Substitutions in a minibinder against a Paracoccaceae tetratricopeptide repeat protein

A helical methionine marks the binding site on the target, a tetratricopeptide repeat-containing protein from Paracoccaceae. Around it lie leucines, an arginine and an acidic loop. All structures and binding effects described here are model predictions, and experiments might show otherwise.

Target sequence, possibly a single domain: MELDETVAERIDFLAEEGNALLDGQGDWRGAIEVWKKALGMLPAPDTQWSQAVWLYASIGSAWLEGGDRDNALQAFDNAYRSEDGHLNPFVLLNLGSLLRGRDDEAAVQLLLRAYMLEGGEIFADGNESDLKFLAEHVDLTRPVG

Starting binder: LPELFREFLKEVYENPEKGEEILEEYLEKFSGWGLSDKYWEYLKAFMEEVVEEAKKEKEEKEQ

This is the structural model for those sequences.
């Protein structure tokens, strides 16, 4: 099933506007509103579209900037449930990170998947504690020998 | 682990129709890592999902 090209272009434009609001101005609330507008352009259910993965992940990131872990968790859970979201390393990393202390078993599983997909590099630049957490639960370094 | 998993991904996506054969091969290779039964089951489930997704993507690409 394909999304109309005009709709897809409008969504890309709104996504870039949201990026500018968050990264350029620190306006995480404004970014969320713009990305929610983009989600509203997707035919229901929005989770069937690959665009939903990145829009929900962007919203989740904005909620983290605003310090709201509960809303961030909800957004990344929506990204995870969207088309191809369950194989998206960025989604797996952030959802797993947010579940630490809440559901450690789920956190380990999600972080392990992100690690298997991208290696330790995905944990650089801010997720180093997540890699330590994973390593404390799973022996990542040793083959049976 | 990630290096071996990347090889698995490459092979599965290059030949999705052989996904089950490739899965069995890499399960054997991963069995040498000594993961606990719980984490071993997590890895196996993820690898099965990868095979399923690669087959789905090939089918969609050919349509």
């Amino acid at each position: 099933m394909e999304l109309d090209e005009t709709v897809a272009e409008r969504i890309d434009f709104l996504a870039e506007e949201g990026n500018a609001l968050l990264d350029g101005q620190g306006d995480w609330r404004g970014a969320i509103e713009v990305w929610k507008k983009a989600l509203g352009m997707l035919p229901a259910p929005d989770t069937q579209w690959s665009q939903a993965v990145w829009l929900y992940a962007s919203i989740g990131s904005a909620w983290l900037e605003g310090g709201d872990r509960d809303n961030a968790l909800q957004a990344f859970d929506n990204a995870y449930r969207s088309e191809d979201g369950h194989l998206n390393p960025f989604v797996l990393l952030n959802l797993g990170s947010l579940l630490r202390g809440r559901d450690d078993e789920a956190a380990v599983q999600l972080l392990l998947r992100a690690y298997m997909l991208e290696g330790g590099e995905i944990f650089a630049d801010g997720n180093e504690s997540d890699l330590k957490f994973l390593a404390e639960h799973v022996d990542l370094t040793r083959p049976v020998g | 682990l990630p290096e071996l998993f990347r090889e698995f991904l490459k092979e599965v996506y290059e030949n999705p129709e052989k996904g089950e054969e490739i899965l069995e091969e890499y399960l054997e290779k991963f069995s040498g890592w000594g993961l606990s039964d719980k984490y071993w089951e997590y890895l196996k489930a993820f690898m099965e999902e990868v095979v399923e997704e690669a087959k789905k993507e090939k089918e969609e690409k050919e349509q």

The binder has 63 residues, and all higher residue numbers belong to the target. Its first two helices meet that methionine, Met116, while its third runs past target Val138, Arg113 and Leu87 toward Glu83 and Asp84. Each variant is compared with the template, the best design so far, which is replaced only where stated.

1. The first variant, p.Phe5Tyr/p.Phe46Tyr, adds hydroxyls to Phe5 in helix 1, which rests on target Met116, and Phe46 in helix 3, which contacts Leu87, Arg113 and Leu117. The result is a large predicted loss, with no reliable binding pose. A hydroxyl may be costly to bury in such nonpolar surroundings, though neither substitution is tested alone.

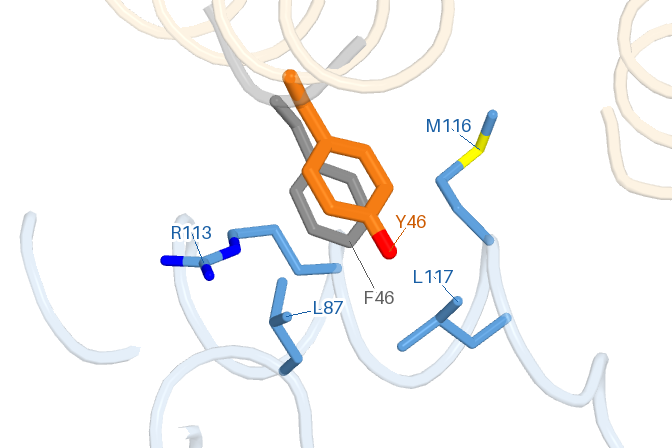
The p.Phe46Tyr site with target Leu87, Arg113, Met116 and Leu117; close-ups show the old side chain in gray, the new in orange and target residues in blue. Here and below, any dashes link polar atoms that lie close in one sampled model; the description keeps to bonds found in a majority of the models.

2. In p.Leu43Pro, proline replaces a helix 3 leucine that only grazes target Met116. The variant ranks worse, and its placement is uncertain. Proline lacks the amide hydrogen needed in mid-helix and probably distorts this main contact helix.

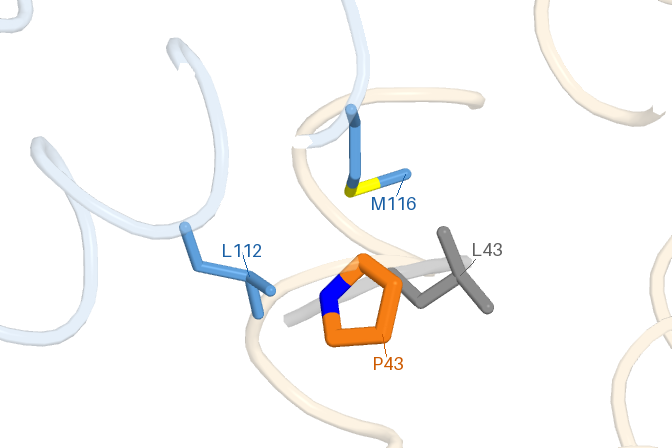
The p.Leu43Pro site with target Leu112 and Met116.

3. Binder Leu1 and Phe5 both lie against target Met116, and p.Leu1Val/p.Phe5Trp shortens one while enlarging the other. This is predicted to impair binding severely. No dependable pose emerges. Tryptophan may crowd the methionine, or valine may fall short of it.

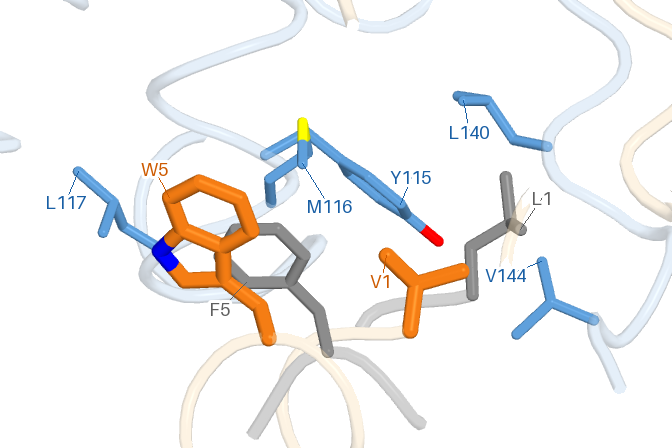
Substitutions p.Leu1Val/p.Phe5Trp near target Tyr115, Met116 and Leu117.

4. Variant p.Phe5Ala/p.Gly32Glu/p.Glu49Ile removes the ring on target Met116, a glycine skimming Pro143 and Val144, and the salt bridge to Arg113. The combination is predicted to be tolerated, without a gain. Ala5 and Ile49 make only faint contacts, and Glu32 makes no lasting one. The binder shifts: Leu1 leaves Met116, Pro2 moves to Glu118, Arg6 hydrogen-bonds to the Leu117 backbone and Leu9 meets Leu117. These new contacts may offset the losses.

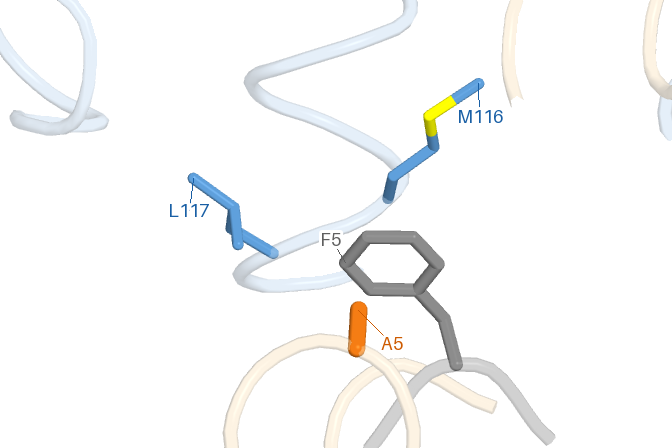
The p.Phe5Ala site with target Met116 and Leu117.

5. The pair p.Tyr13Glu/p.Gly32Arg alters marginal contacts, those of Tyr13 with target Leu87 and of Gly32 with Pro143 and Val144. It ranks about level with the template. Glu13 has no consistent partner, while Arg32 forms a main-chain hydrogen bond with Val144. Both positions appear permissive.

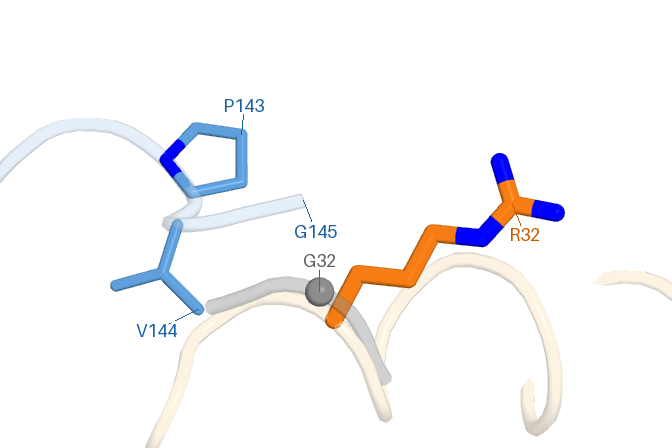
The p.Gly32Arg site with target Pro143, Val144 and Gly145.

6. Tyr42 in helix 3 hydrogen-bonds to target Glu105 and leans on Gln109. Its substitution, p.Tyr42Leu, leaves predicted binding essentially unchanged. Leucine keeps the Gln109 contact, suggesting that nonpolar bulk suffices and the hydrogen bond is dispensable.

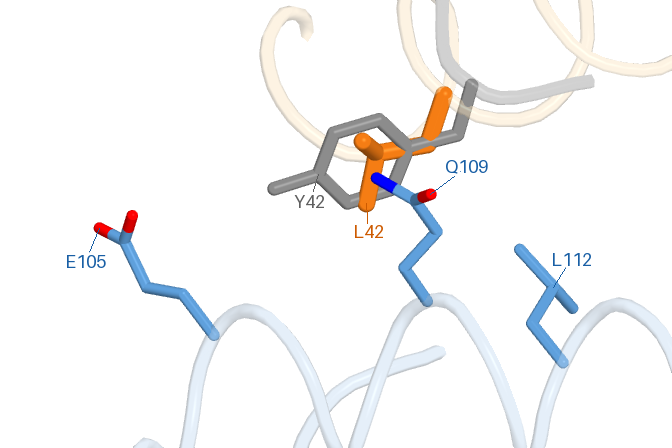
The p.Tyr42Leu site with target Glu105, Gln109 and Leu112.

7. In p.Leu35Gln/p.Leu43Arg/p.Glu49Thr, loop residue Leu35, which brushes target Val138 and Asp139, changes along with Leu43 near Met116 and Glu49, the partner of Arg113. A predicted loss follows, and the pose is unresolved. A charge beside Met116 is one plausible cause, but the three effects cannot be separated.

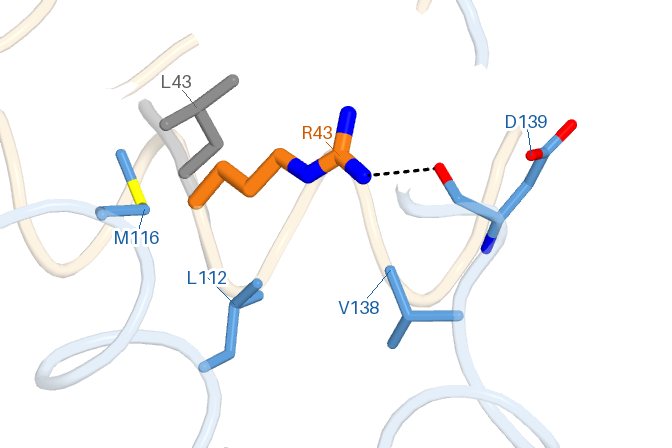
The p.Leu43Arg site with target Leu112, Met116, Val138 and Asp139.

8. Variant p.Trp33Phe/p.Tyr42Lys/p.Phe46Arg replaces three aromatics: Trp33 against target Arg142 and Pro143, Tyr42 at Glu105 and Gln109, and Phe46 among Leu87, Arg113 and Leu117. It is predicted to be damaging and yields no trustworthy complex. Two added positive charges near Arg113, one replacing a ring between leucines, could account for this.

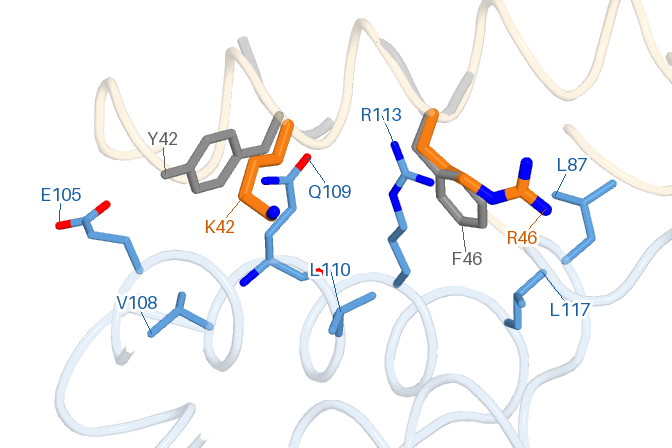
Substitutions p.Phe46Arg and p.Tyr42Lys, overlaid on the template's pose, with target Leu87, Glu105, Gln109, Arg113 and Leu117.

9. With p.Phe5Tyr/p.Phe30Val/p.Glu53Asp, two rings on target Met116 change, as does a glutamate that touches Leu87 near the like-charged Glu83 and Asp84. The variant ranks worse and cannot be placed with confidence. Valine probably covers Met116 less well and aspartate keeps the repulsion, while Tyr5 is again a suspect.

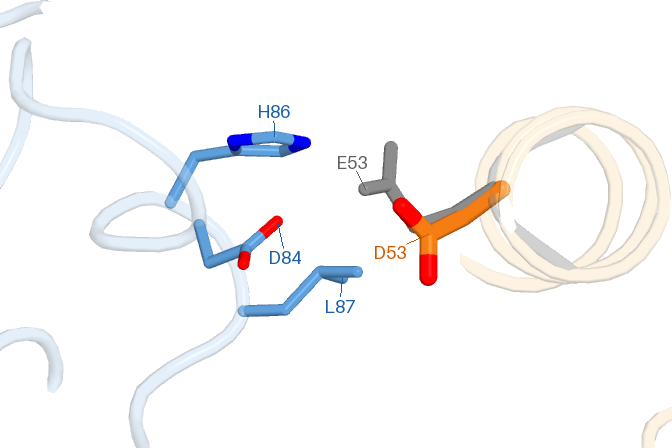
The p.Glu53Asp site, overlaid on the template's pose, with target Asp84, His86 and Leu87.

10. Substitutions p.Tyr42Gln/p.Glu49Tyr affect the helix 3 contacts with target Glu105, Gln109 and Arg113. Together they are predicted to impair binding, leaving no well-defined pose. Since Leu42 and Ile49 are tolerated in earlier variants, the cause may be glutamine's polarity or tyrosine's size rather than the lost polar bonds alone.

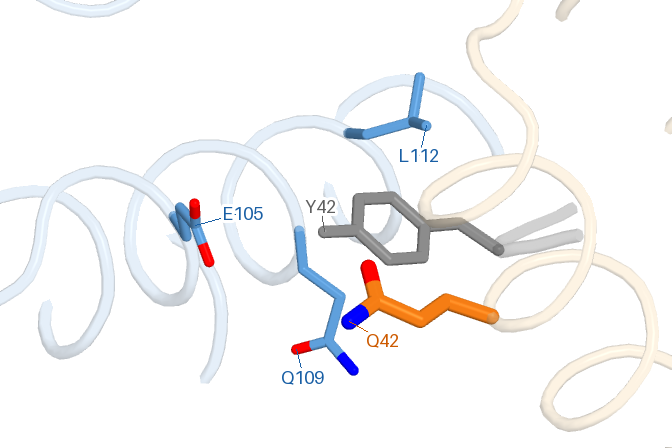
The p.Tyr42Gln site with target Glu105, Gln109 and Leu112.

11. Tyr39 in helix 3 contacts target Val108, His137 and Val138 and hydrogen-bonds to the His137 backbone. Removing its hydroxyl with p.Tyr39Phe gives a large predicted gain, and this variant becomes the template. The ring now sits among Leu112, Tyr115, Met116, Val138 and Leu140. As the binder shifts, Arg6 bonds to the Leu117 backbone, Tyr13 settles on Leu87, Pro2 trades Tyr115 and Gly119 for Glu118, and Phe5 leaves Met116. The hydroxyl probably held the ring outside a hydrophobic pocket that suits phenylalanine.

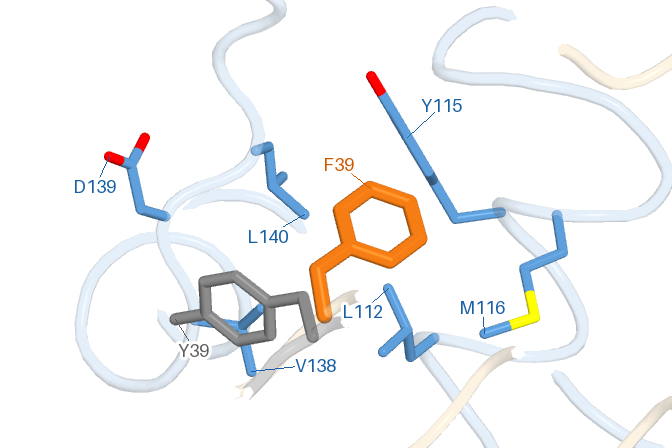
The p.Tyr39Phe site, with the old binder overlaid on the new pose, among target Leu112, Tyr115, Met116, Val138 and Leu140.

12. Substitution p.Tyr13Gln removes the helix 1 ring that now rests on target Leu87. There is no appreciable predicted change. Glutamine scarcely reaches Leu87, so this contact seems to contribute little.

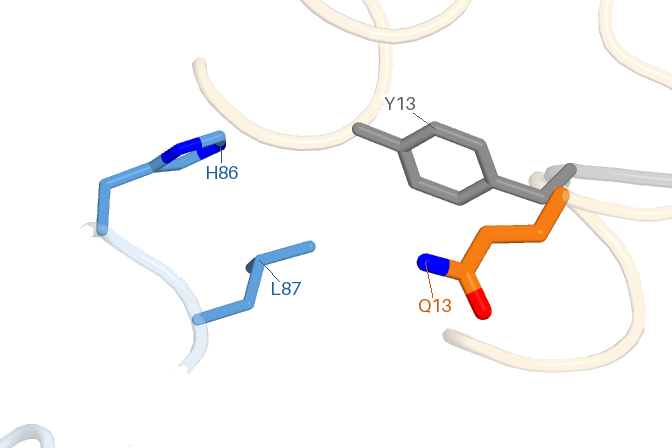
The p.Tyr13Gln site with target His86 and Leu87.

13. Variant p.Arg6Phe/p.Lys38Arg/p.Phe46Trp changes Arg6, bonded to the target Leu117 backbone; Lys38, bonded to the His137 backbone and touching Val138; and Phe46, set among Leu87, Arg113, Met116 and Leu117. It ranks far worse. Trp46 keeps the same neighbors, Phe6 lies on Leu117, and Arg38 and Tyr42 engage Glu105. Both backbone bonds disappear, however, and Phe39 loses Tyr115. Those losses or crowding by tryptophan may be responsible.

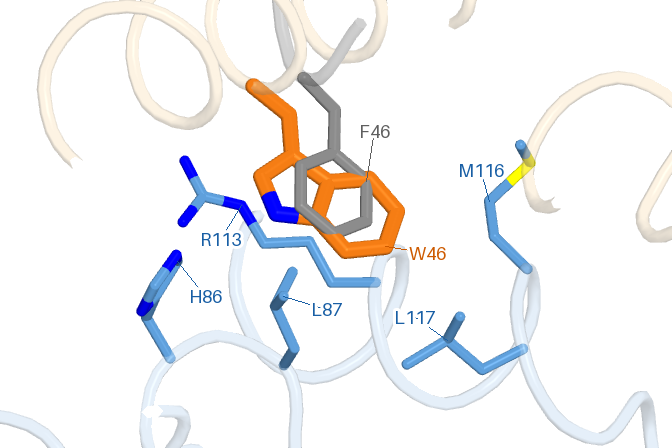
The p.Phe46Trp site with target His86, Leu87, Arg113, Met116 and Leu117.

14. In p.Trp33Asn/p.Gly34Met/p.Glu57Lys, the replaced residues are a tryptophan on target Arg142, a loop glycine with no stable contact, and a helix 3 glutamate near Asp84. The set is predicted to be neutral. Lys57 forms salt bridges with Glu83 and Asp84, while Asn33 and Met34 only skim the target's tail. Better charge pairing may balance the lost tryptophan, or both may matter little.

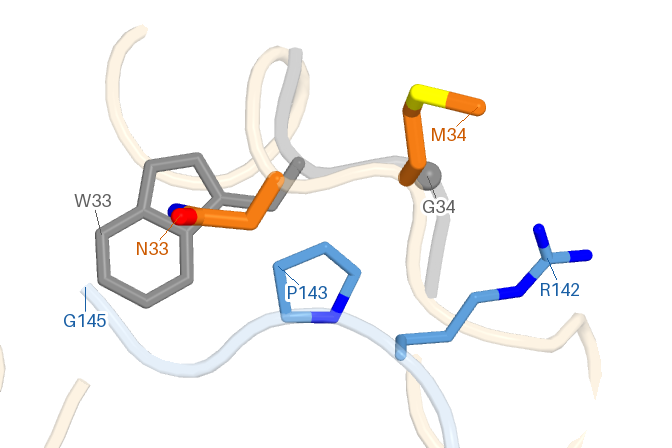
Substitutions p.Trp33Asn/p.Gly34Met with target Arg142, Pro143 and Gly145.

15. The helix 3 pair p.Lys38Met/p.Glu53Leu replaces the lysine at target His137 and Val138 and a glutamate now touching His86. It is predicted to improve binding and becomes the template. Met38 keeps only the Val138 contact, and Leu53 covers both His86 and Leu87. Pro2 moves from Glu118 to Tyr115, Met116 and Gly119, while Ser36 releases Asp139. Leucine plausibly suits Leu87 and removes a negative charge near the acidic loop, although its share is not isolated.

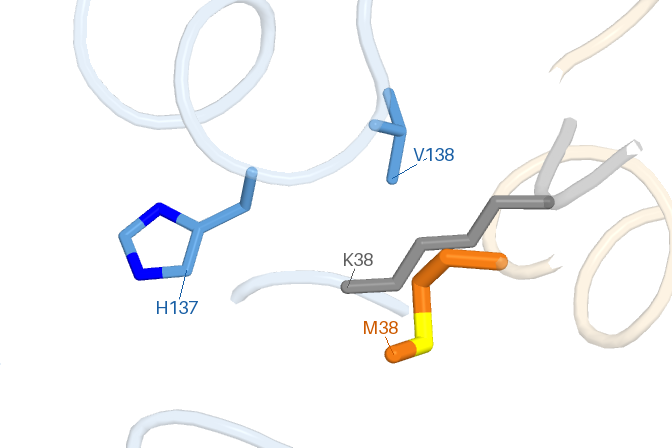
The p.Lys38Met site with target His137 and Val138.

16. Substitution p.Glu49Asn puts a shorter, neutral side chain in place of the one paired with target Arg113. The predicted loss is large, and no credible pose remains. The salt bridge seems important in this template. Ile49 may escape the penalty in variant 4 through its accompanying substitutions, shifted pose or stronger helix preference.

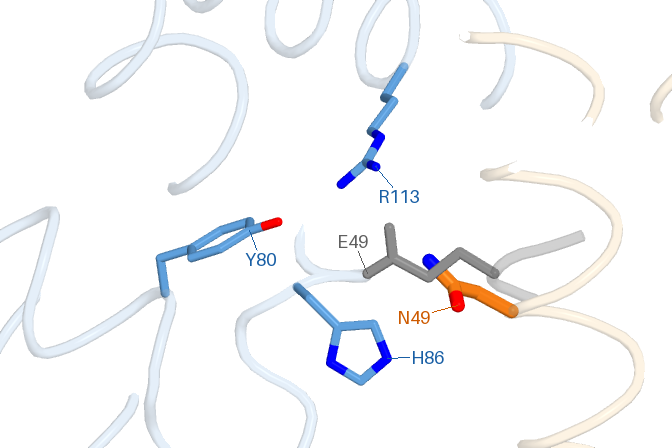
The p.Glu49Asn site with target Tyr80, His86 and Arg113.

17. Variant p.Met38Lys/p.Ala45Asp/p.Glu57Lys changes Met38 on target Val138, Ala45 at the fringe of Arg113, and Glu57, which now lacks a steady partner. It is predicted to be advantageous and becomes the template. Lys57 bridges to Glu83 and Asp84, Asp45 lightly touches Gln109 and Arg113, and Lys38 grazes His137 and Val138. Complementary charges are a likely reason, but Lys57 also appears in neutral variant 14 and cannot take sole credit.

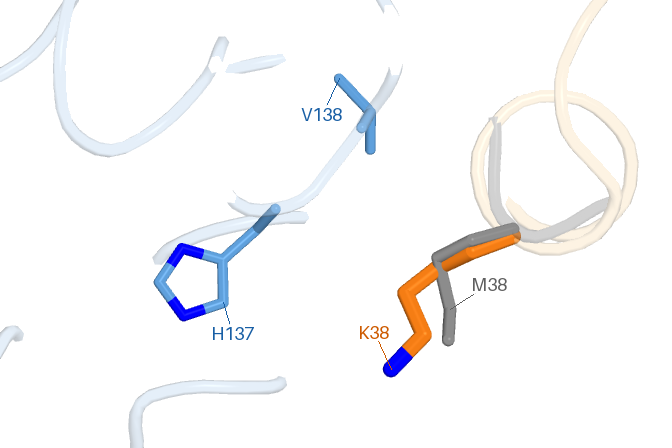
The p.Met38Lys site with target His137 and Val138.

Variant 17 is the best design overall, ranking far better than the start with a confidently modelled interface. Because Lys38 is restored, its net substitutions are p.Tyr39Phe/p.Ala45Asp/p.Glu53Leu/p.Glu57Lys.

Final binder: LPELFREFLKEVYENPEKGEEILEEYLEKFSGWGLSDKFWEYLKDFMEEVVELAKKKKEEKEQ

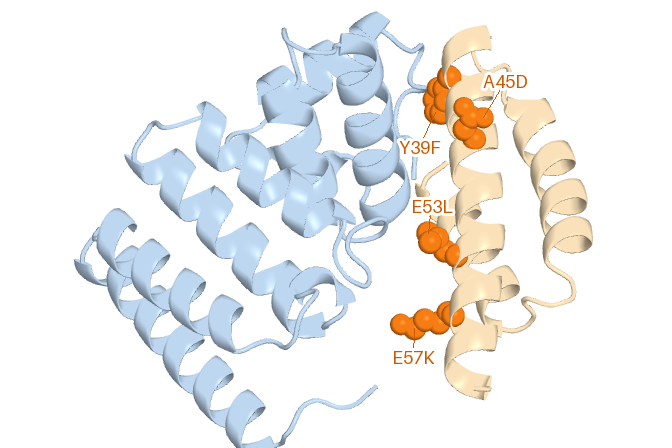
The final complex, with the target pale blue, the binder pale orange and side chains that differ from the start as orange spheres.

For this target, the predictions favor nonpolar cover around Met116. The clearest preference is for phenylalanine over tyrosine at binder position 39, facing target Leu112, Met116, Val138 and Leu140. Binder Leu1, Phe5, Phe30 and Leu43 complete the cover, and Phe46 lies between target Leu87 and Leu117. Position 42 accepts tyrosine or leucine, while positions 13 and 32 appear permissive.

Along helix 3, the predictions favor keeping Glu49 opposite target Arg113. With support only from combined substitutions, they also favor Asp45 near that arginine, Leu53 on Leu87, and Lys57 facing Glu83 and Asp84. Proline at position 43 and asparagine at 49 are disfavored on their own. Tyrosine or tryptophan at 5 or 46, and positive charges at 42, 43 or 46, appear only in combinations that rank worse and are best avoided on that more limited evidence.